# Tuning a minibinder against ribosomal protein mL53

The target is large ribosomal subunit protein mL53 from Chytridiomycetes, possibly just one domain of it: MLKYLDKIVVNFAPLSPKSRSARAFMQQLITDGNRVSNPKCNVVINMSDAVPKPFVEAFYTNKATLKLDTETLTAAEIAKDVNRLSKRLQLEEDIAQSG

The starting design is a helical minibinder of 85 residues: SNAERKKVQQMILDWFDKAEEGKADRKLLENIIKRGKSAVKKMNKKLRIKGEKYLRKLEKESKKPRIDNKEVARLLGKLLQVLMQ

Co-folded model of the target and the binder:
């Protein structure tokens, strides 16, 4: 997940039911072995009662960004969306290295 | 390895889940503090100093007859950010 990210931001209100999927997604970030593949990825956790809508924001190595309003997404959907661009970047790298 | 740090991070997220359900768990908080002290000792000096600061504040909150769940959540969030570095 993190290989092609410069930074990922998870922003949520820790005691809000609206933030359940963002919290579950953080469990995946903690247990994901991808930290070894990119130890330089900046993981930022922002928590306050003032967060009206939880979100995840991903900053990719190609400077692309993705922002997901996570209130209506499951943790699996959040991970799938973050990984979609990472998989494209992996493919582009594989093509460039084979040429 | 980082196994103890990951365990404490998971316990913090479990505390948030329980507190969100109205079932804030004082014993889990006490266990987070105990394991958190061990986990931060293995981190670099800058991160250890930050982690110990938040753990001292958490310990003070954990000893109150009525725990302020908003303040505990705020401090646990700060500790979580330290542990994820």

The site on the target spans a loop (Pro14 to Pro17), a helical face bearing Arg20, Arg23, Met26, Gln27 and Ile30, and strand residues including Ile45 and Met47. The binder meets it with helices 1 and 4. Every structure and outcome here is computed, and none has been measured in a laboratory. Each candidate adds mutations to the template, the best design so far, and is compared with it.

1. With E20D/Q85E, the modelled interface deteriorates. The binder's Glu20, on helix 1, forms salt bridges with the target's Arg20 and Arg23 while resting against Leu15 and Pro17. Aspartate keeps the bridges but loses those loop contacts, so being one carbon shorter may be the cost. Binder position 85 makes no steady contact either way.

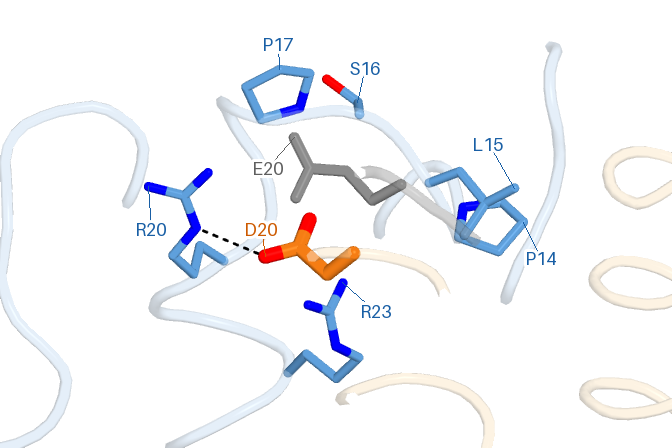
E20D near the target's Leu15, Pro17, Arg20 and Arg23, with the old side chain gray, the new one orange and target residues blue. Dashes in these pictures mark polar contacts in a single prediction; a bond that most other predictions lack is treated as absent in the text.

2. L13F/L80V is expected to be a weaker binder. On helix 1, Phe13 meets the same target residues as leucine did: Met26, Gln27 and Ile30. On helix 4, Val80 gives up leucine's contact with the target's Met47 and only grazes Ile30. Valine is plausibly too short for this hydrophobic patch.

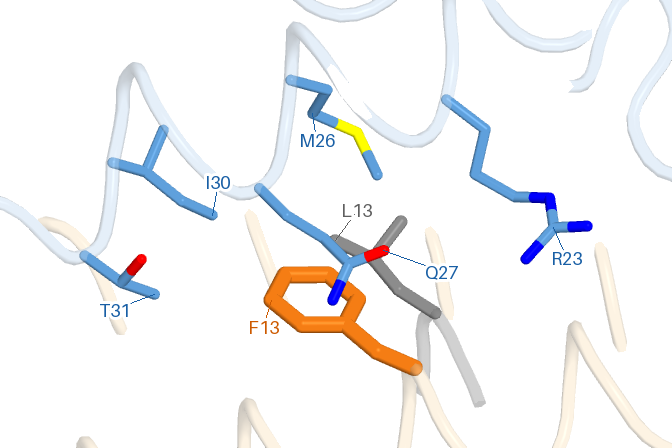
L13F beside the target's Met26, Gln27 and Ile30.

3. Q10N/F16E makes the modelled interface deteriorate sharply, and no reliable pose emerges. The binder's Gln10 was marginal, but Phe16, also on helix 1, lay against the target's Pro14, Arg23 and Met47. Putting a carboxylate into that largely greasy spot is the likelier problem, even with an arginine nearby.

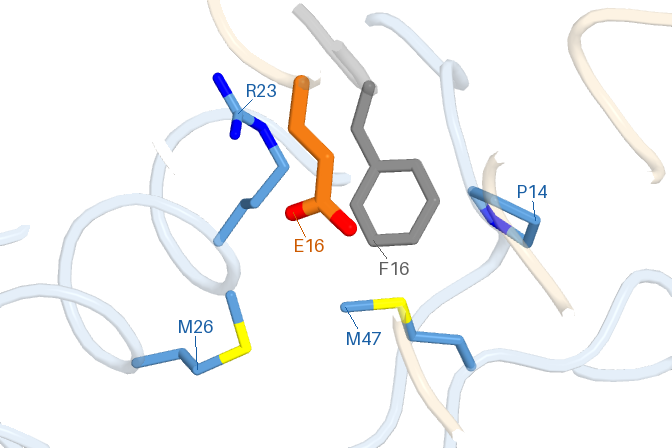
F16E with the target's Pro14, Arg23, Met26 and Met47.

4. G77M/M84E is expected to bind far more weakly, and the complex cannot be placed with confidence. Both positions are on binder helix 4, where Gly77 skimmed the target's Met47 and Met84 leaned on Ile45. A long side chain at 77 may crowd the interface, while glutamate at 84 would put charge against a hydrophobic strand.

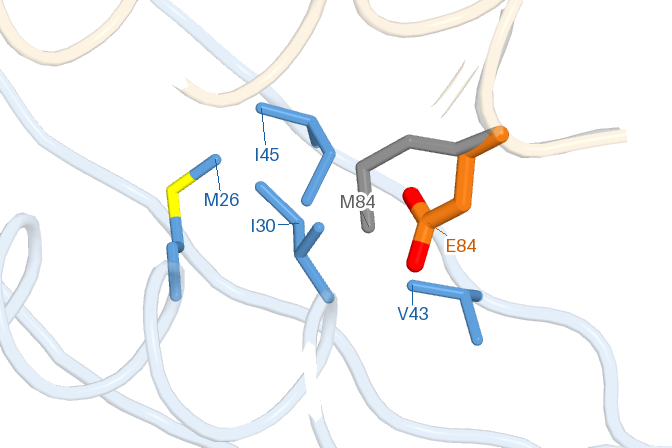
M84E, laid onto the earlier design's pose, near the target's Met26, Ile30, Val43 and Ile45.

5. With K6R/Q10S, the modelled interface improves, and this candidate becomes the template. On binder helix 1, Gln10 only brushed the target, whereas Ser10 hydrogen bonds to Gln27, with a backbone bond as well. Arg6 touches the target's Ile30 more lightly than lysine did, and the binder's Met84 picks up Ile30 and Val43. The new hydrogen bonding is a plausible source of the gain, though neither mutation is tried alone.

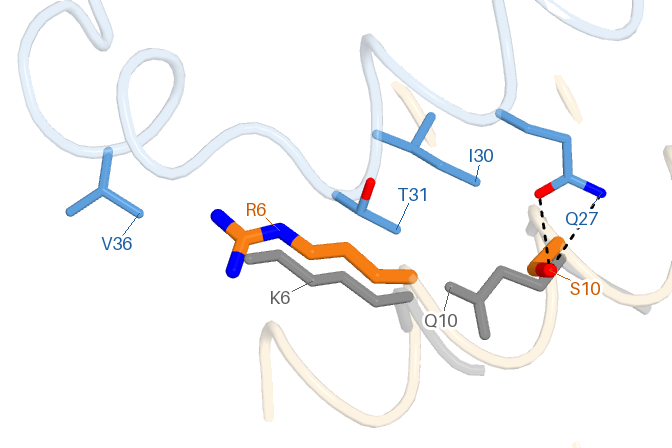
Q10S and K6R with the target's Gln27, Ile30, Thr31 and Val36.

6. L13Q/A19Q/K70R is expected to be a much weaker binder, with no dependable pose. The binder's Ala19 and Lys70 only skirted the target's Leu15, while Leu13 sat against Met26 and Gln27. Trading that leucine for a polar amide probably removes useful hydrophobic cover.

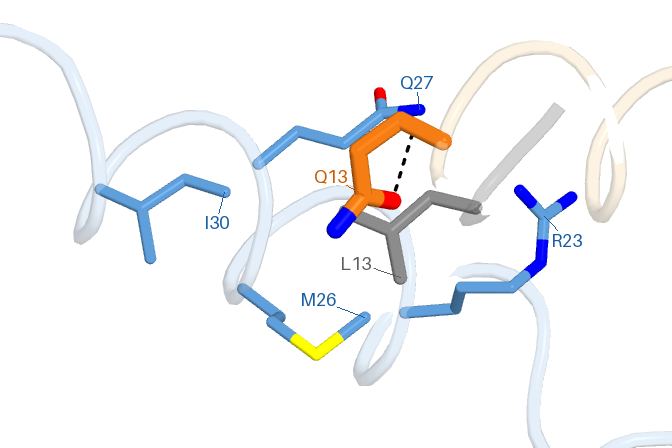
L13Q facing the target's Arg23, Met26, Gln27 and Ile30.

7. The modelled interface deteriorates under D17N/Q81M. On binder helix 1, Asp17's salt bridge to the target's Arg23 becomes a neutral hydrogen bond. On helix 4, Met81 lies against the target's Ile45 but cannot make glutamine's hydrogen bond to its backbone, and it loses Met47. Either polar loss could explain the result.

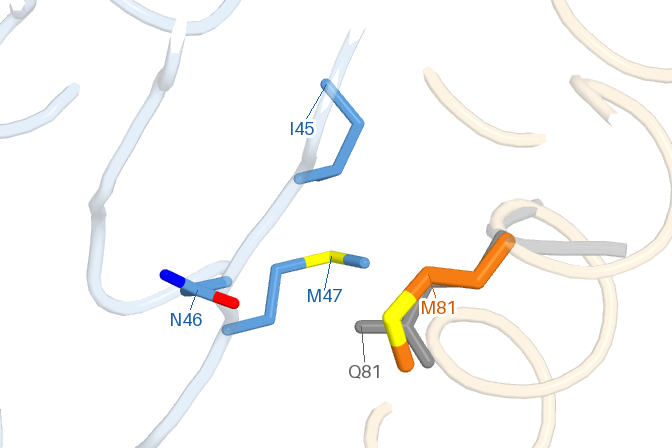
Q81M alongside the target's Ile45, Asn46 and Met47.

8. D14N/I67L/L80F is expected to be a stronger binder and takes over as the template. The binder's Leu80 reached only the target's Met47, but Phe80 spans Met26, Ile45 and Met47, linking the target's helix and strand. Binder position 14 hydrogen bonds to Gln27 before and after, and loop position 67 has no steady contact. Fuller hydrophobic packing by the ring is therefore the likeliest explanation.

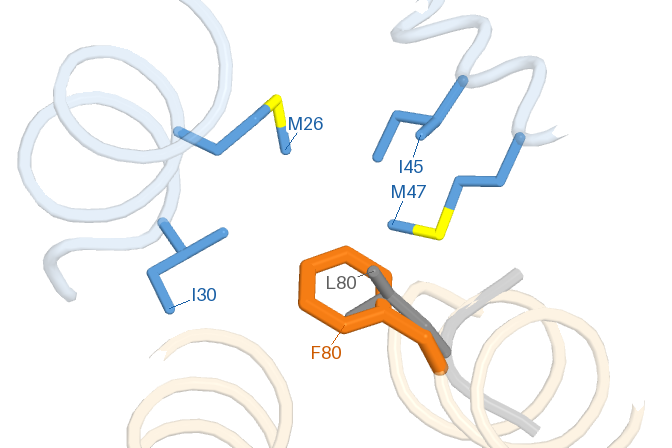
L80F among the target's Met26, Ile30, Ile45 and Met47.

9. F16L/E21R/M84I leaves the modelled interface about the same, so the template stays. The binder's Leu16 keeps phenylalanine's partners, and Ile84 still meets the target's Ile45, trading Ile30 for Val43 and making a backbone hydrogen bond to Arg35. Binder Arg21 gains contact with the target's Arg20 but brings positive charge near it and Arg23. The hydrophobic swaps appear tolerated, although gains and losses may cancel.

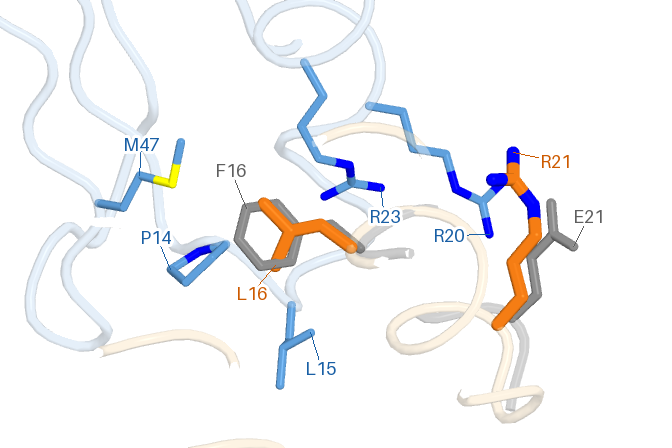
F16L and E21R near the target's Pro14, Arg20, Arg23 and Met47.

10. K70F/F80W is expected to be a weaker binder. On helix 4, Phe70 settles against the target's Leu15 and Asp49, and Trp80 reaches Ile30 but loses Met47. The binder's Phe16 also loses Met47, and Met84 loses Ile45. The larger indole may be unsettling its neighbours.

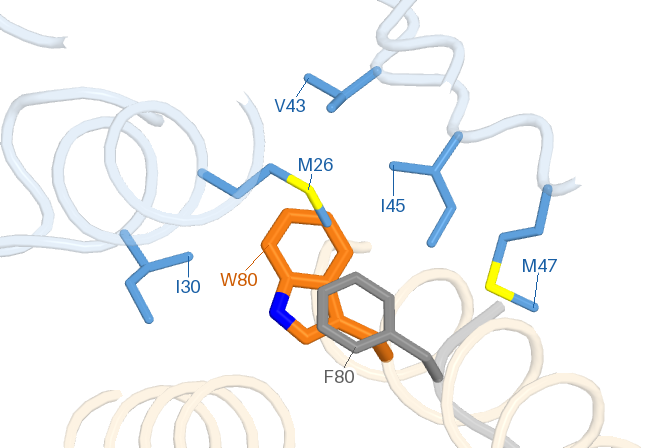
F80W with the target's Met26, Ile30, Ile45 and Met47.

11. With F16W/E20D/N69D, the modelled interface deteriorates. The binder's Trp16 adds the target's Phe12 to its partners, but Phe80 loses Met47. Binder Asp20 keeps both salt bridges while dropping the target's Pro17, and position 69 stays marginal. Crowding at 16, shorter reach at 20, or both could be responsible.

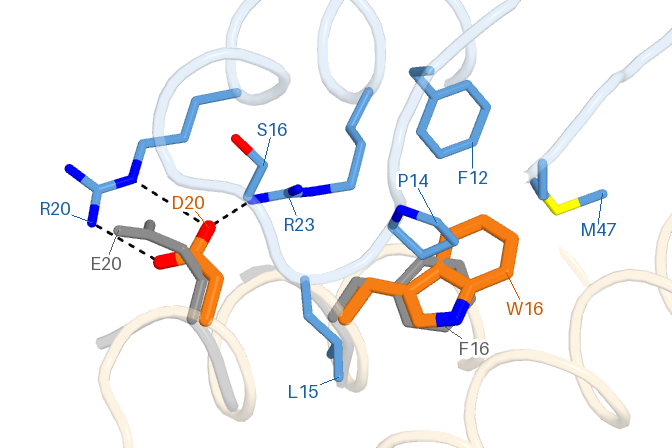
E20D and F16W near the target's Phe12, Pro14, Arg20, Arg23 and Met47.

12. F16Q/F80K is expected to bind far more weakly, and it yields no trustworthy pose. The binder's two phenylalanines converged on the target's Met47 from helices 1 and 4. An amide and a charged amine prefer water, so they probably cannot cover that hydrophobic centre as the rings did.

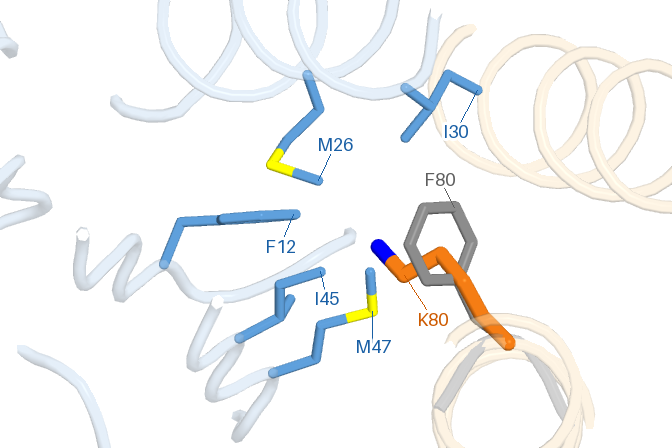
F80K, laid onto the earlier design's pose, near the target's Met26, Ile45 and Met47.

13. R6H/E20N/F80D brings a large deterioration in the modelled interface. The binder's His6 and Asn20 find hydrogen bonds to the target backbone, but Asn20 loses the salt bridges to Arg20 and Arg23. Binder Asp80 retains only the target's Met47. The new bonds seem a poor exchange for charge pairing and hydrophobic coverage.

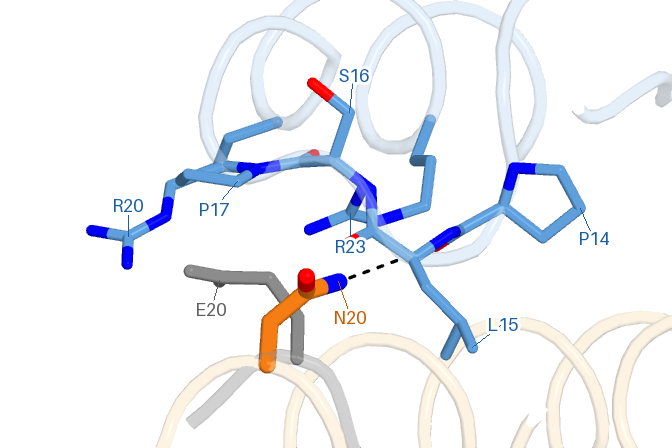
E20N beside the target's Pro14, Ser16, Arg20 and Arg23.

14. F16W/D17Y/A73V is expected to be a much weaker binder. Its Trp16 and, on helix 4, Val73 both touch more of the target, and Tyr17 hydrogen bonds to the backbone of the target's Arg20 and Ala24. However, position 17's salt bridge is gone, as are the binder's Ser10 backbone bond and Asn14 bond to Gln27. Added bulk may be disturbing the polar contacts along helix 1.

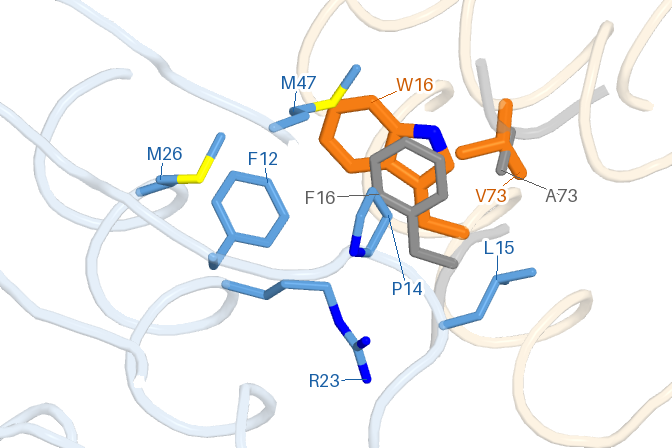
F16W and A73V with the target's Phe12, Pro14, Leu15, Met26 and Met47.

15. The modelled interface deteriorates markedly with F16Y/D17S/F80L. The binder's Tyr16 keeps phenylalanine's contacts, but Ser17 hardly reaches the target's Arg23, and Leu80 lets go of Met26 and Ile45. Losing both the salt bridge and the ring's reach could account for this, leaving the tyrosine's effect unclear.

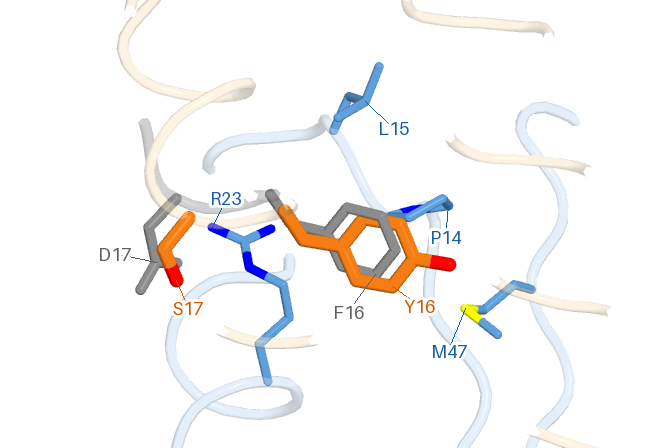
F16Y and D17S near the target's Pro14, Arg23 and Met47.

16. S10V/D17T/M84S is expected to bind much more weakly. The binder's Val10 touches the target's Ile30 but forfeits the hydrogen bonding to Gln27, and Thr17 offers Arg23 only a neutral hydrogen bond. Binder Ser84 scarcely reaches the target's Ile45 and loses Ile30 and Arg35. Each mutation gives something up, so the cost may be shared.

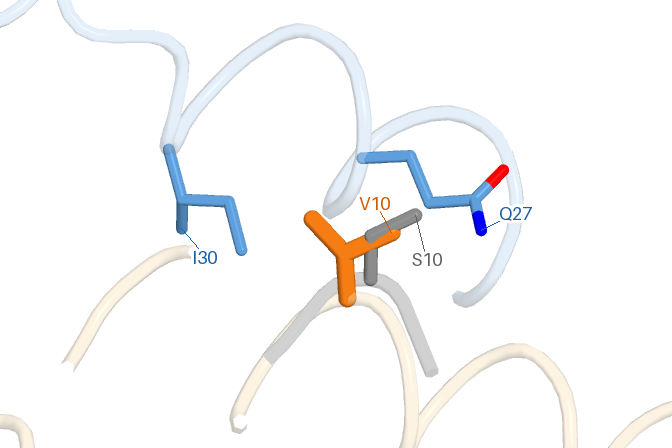
S10V next to the target's Gln27 and Ile30.

17. With Q9W/K70H/A73S, the modelled interface deteriorates greatly. The binder's Trp9, on helix 1, rests on the target's Ile30, His70 meets Leu15 and hydrogen bonds to Asp49, and position 73 shifts from Leu15 to Pro14. These contacts look mostly like gains and do not explain the outcome.

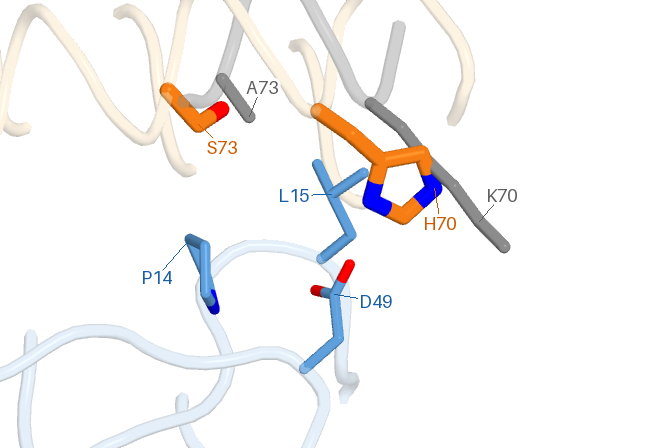
A73S and K70H with the target's Pro14, Leu15 and Asp49.

18. D17N/E20Y/F80Y is expected to be a far weaker binder. Its Asn17 still hydrogen bonds to the target's Arg23 and Tyr20 still lies along the loop, but neither can form a salt bridge. Binder Tyr80 keeps phenylalanine's partners, while Ser10 loses its backbone bond to Gln27. Leaving the target's arginines without acidic partners is the most evident cost.

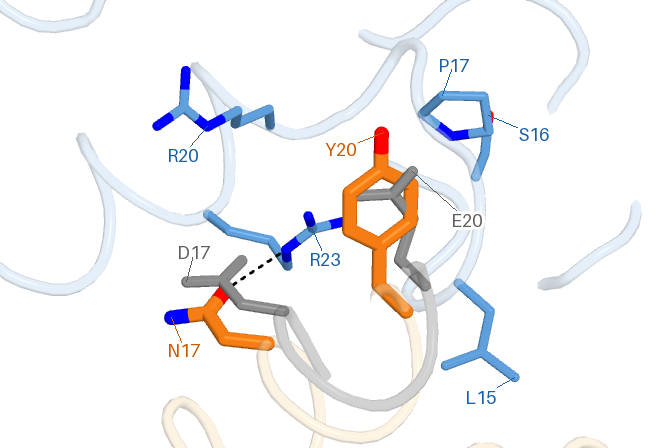
E20Y and D17N near the target's Leu15, Pro17, Arg20 and Arg23.

19. R6E/N14D/E30K leaves the modelled interface essentially unchanged, and the template is kept. The binder's Glu6 still touches the target's Ile30, adding Thr31 and a hydrogen bond to the Asp32 backbone. Binder Asp14 bonds to Gln27 just as asparagine did, and position 30, on helix 2, has no steady contact. Charge seems to matter little at these positions.

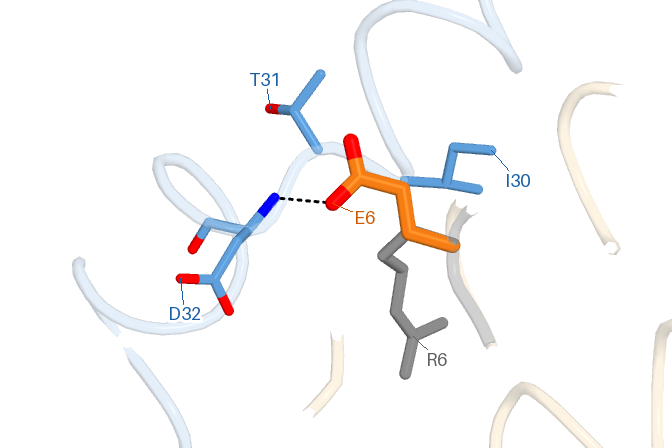
R6E beside the target's Ile30, Thr31 and Asp32.

The best design overall is candidate 8, which carries K6R/Q10S/D14N/I67L/L80F. It has a confidently modelled interface and is expected to be a much stronger binder than the starting design.

Its sequence is: SNAERRKVQSMILNWFDKAEEGKADRKLLENIIKRGKSAVKKMNKKLRIKGEKYLRKLEKESKKPRLDNKEVARLLGKLFQVLMQ

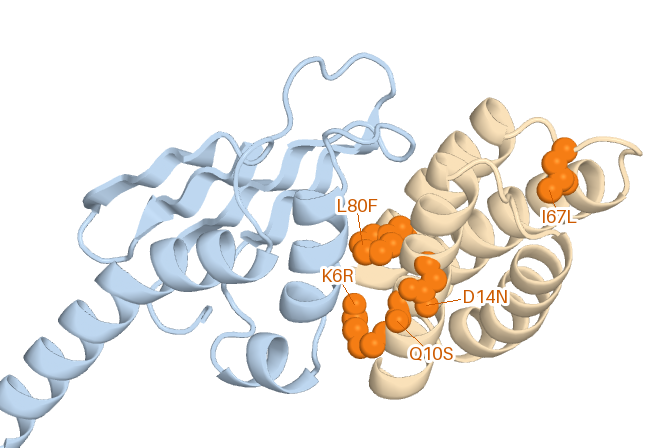
The whole final complex, with the target pale blue, the binder pale orange and the side chains that differ from the start as orange spheres.

So what does mL53 want from a binder? Because the mutations come in groups, the role of each position is an inference, but the predictions favor a well-fitted hydrophobic centre. That means phenylalanine at binder position 80 to span the target's Met26, Ile45 and Met47, phenylalanine or perhaps leucine at 16, leucine at 13, and methionine or perhaps isoleucine at 84. Alanine at 73 sits against the target's Leu15.

Around that centre, the predictions favor specific polar partners. The binder's Asp17 pairs with the target's Arg23, and Glu20 is long enough to pair with both Arg20 and Arg23 while lying along the loop. Binder Ser10 and either asparagine or aspartate at 14 hydrogen bond to the target's Gln27, and binder Gln81 bonds to the Ile45 backbone. Position 6 appears to accept either charge.

The predictions disfavor polar or charged side chains at binder positions 13, 16, 80 and 84, tryptophan at 16 or 80, and loss of the acid at 17 or 20. Extra contact alone is a poor guide, since several candidates place larger side chains against more of the target and are still expected to bind more weakly.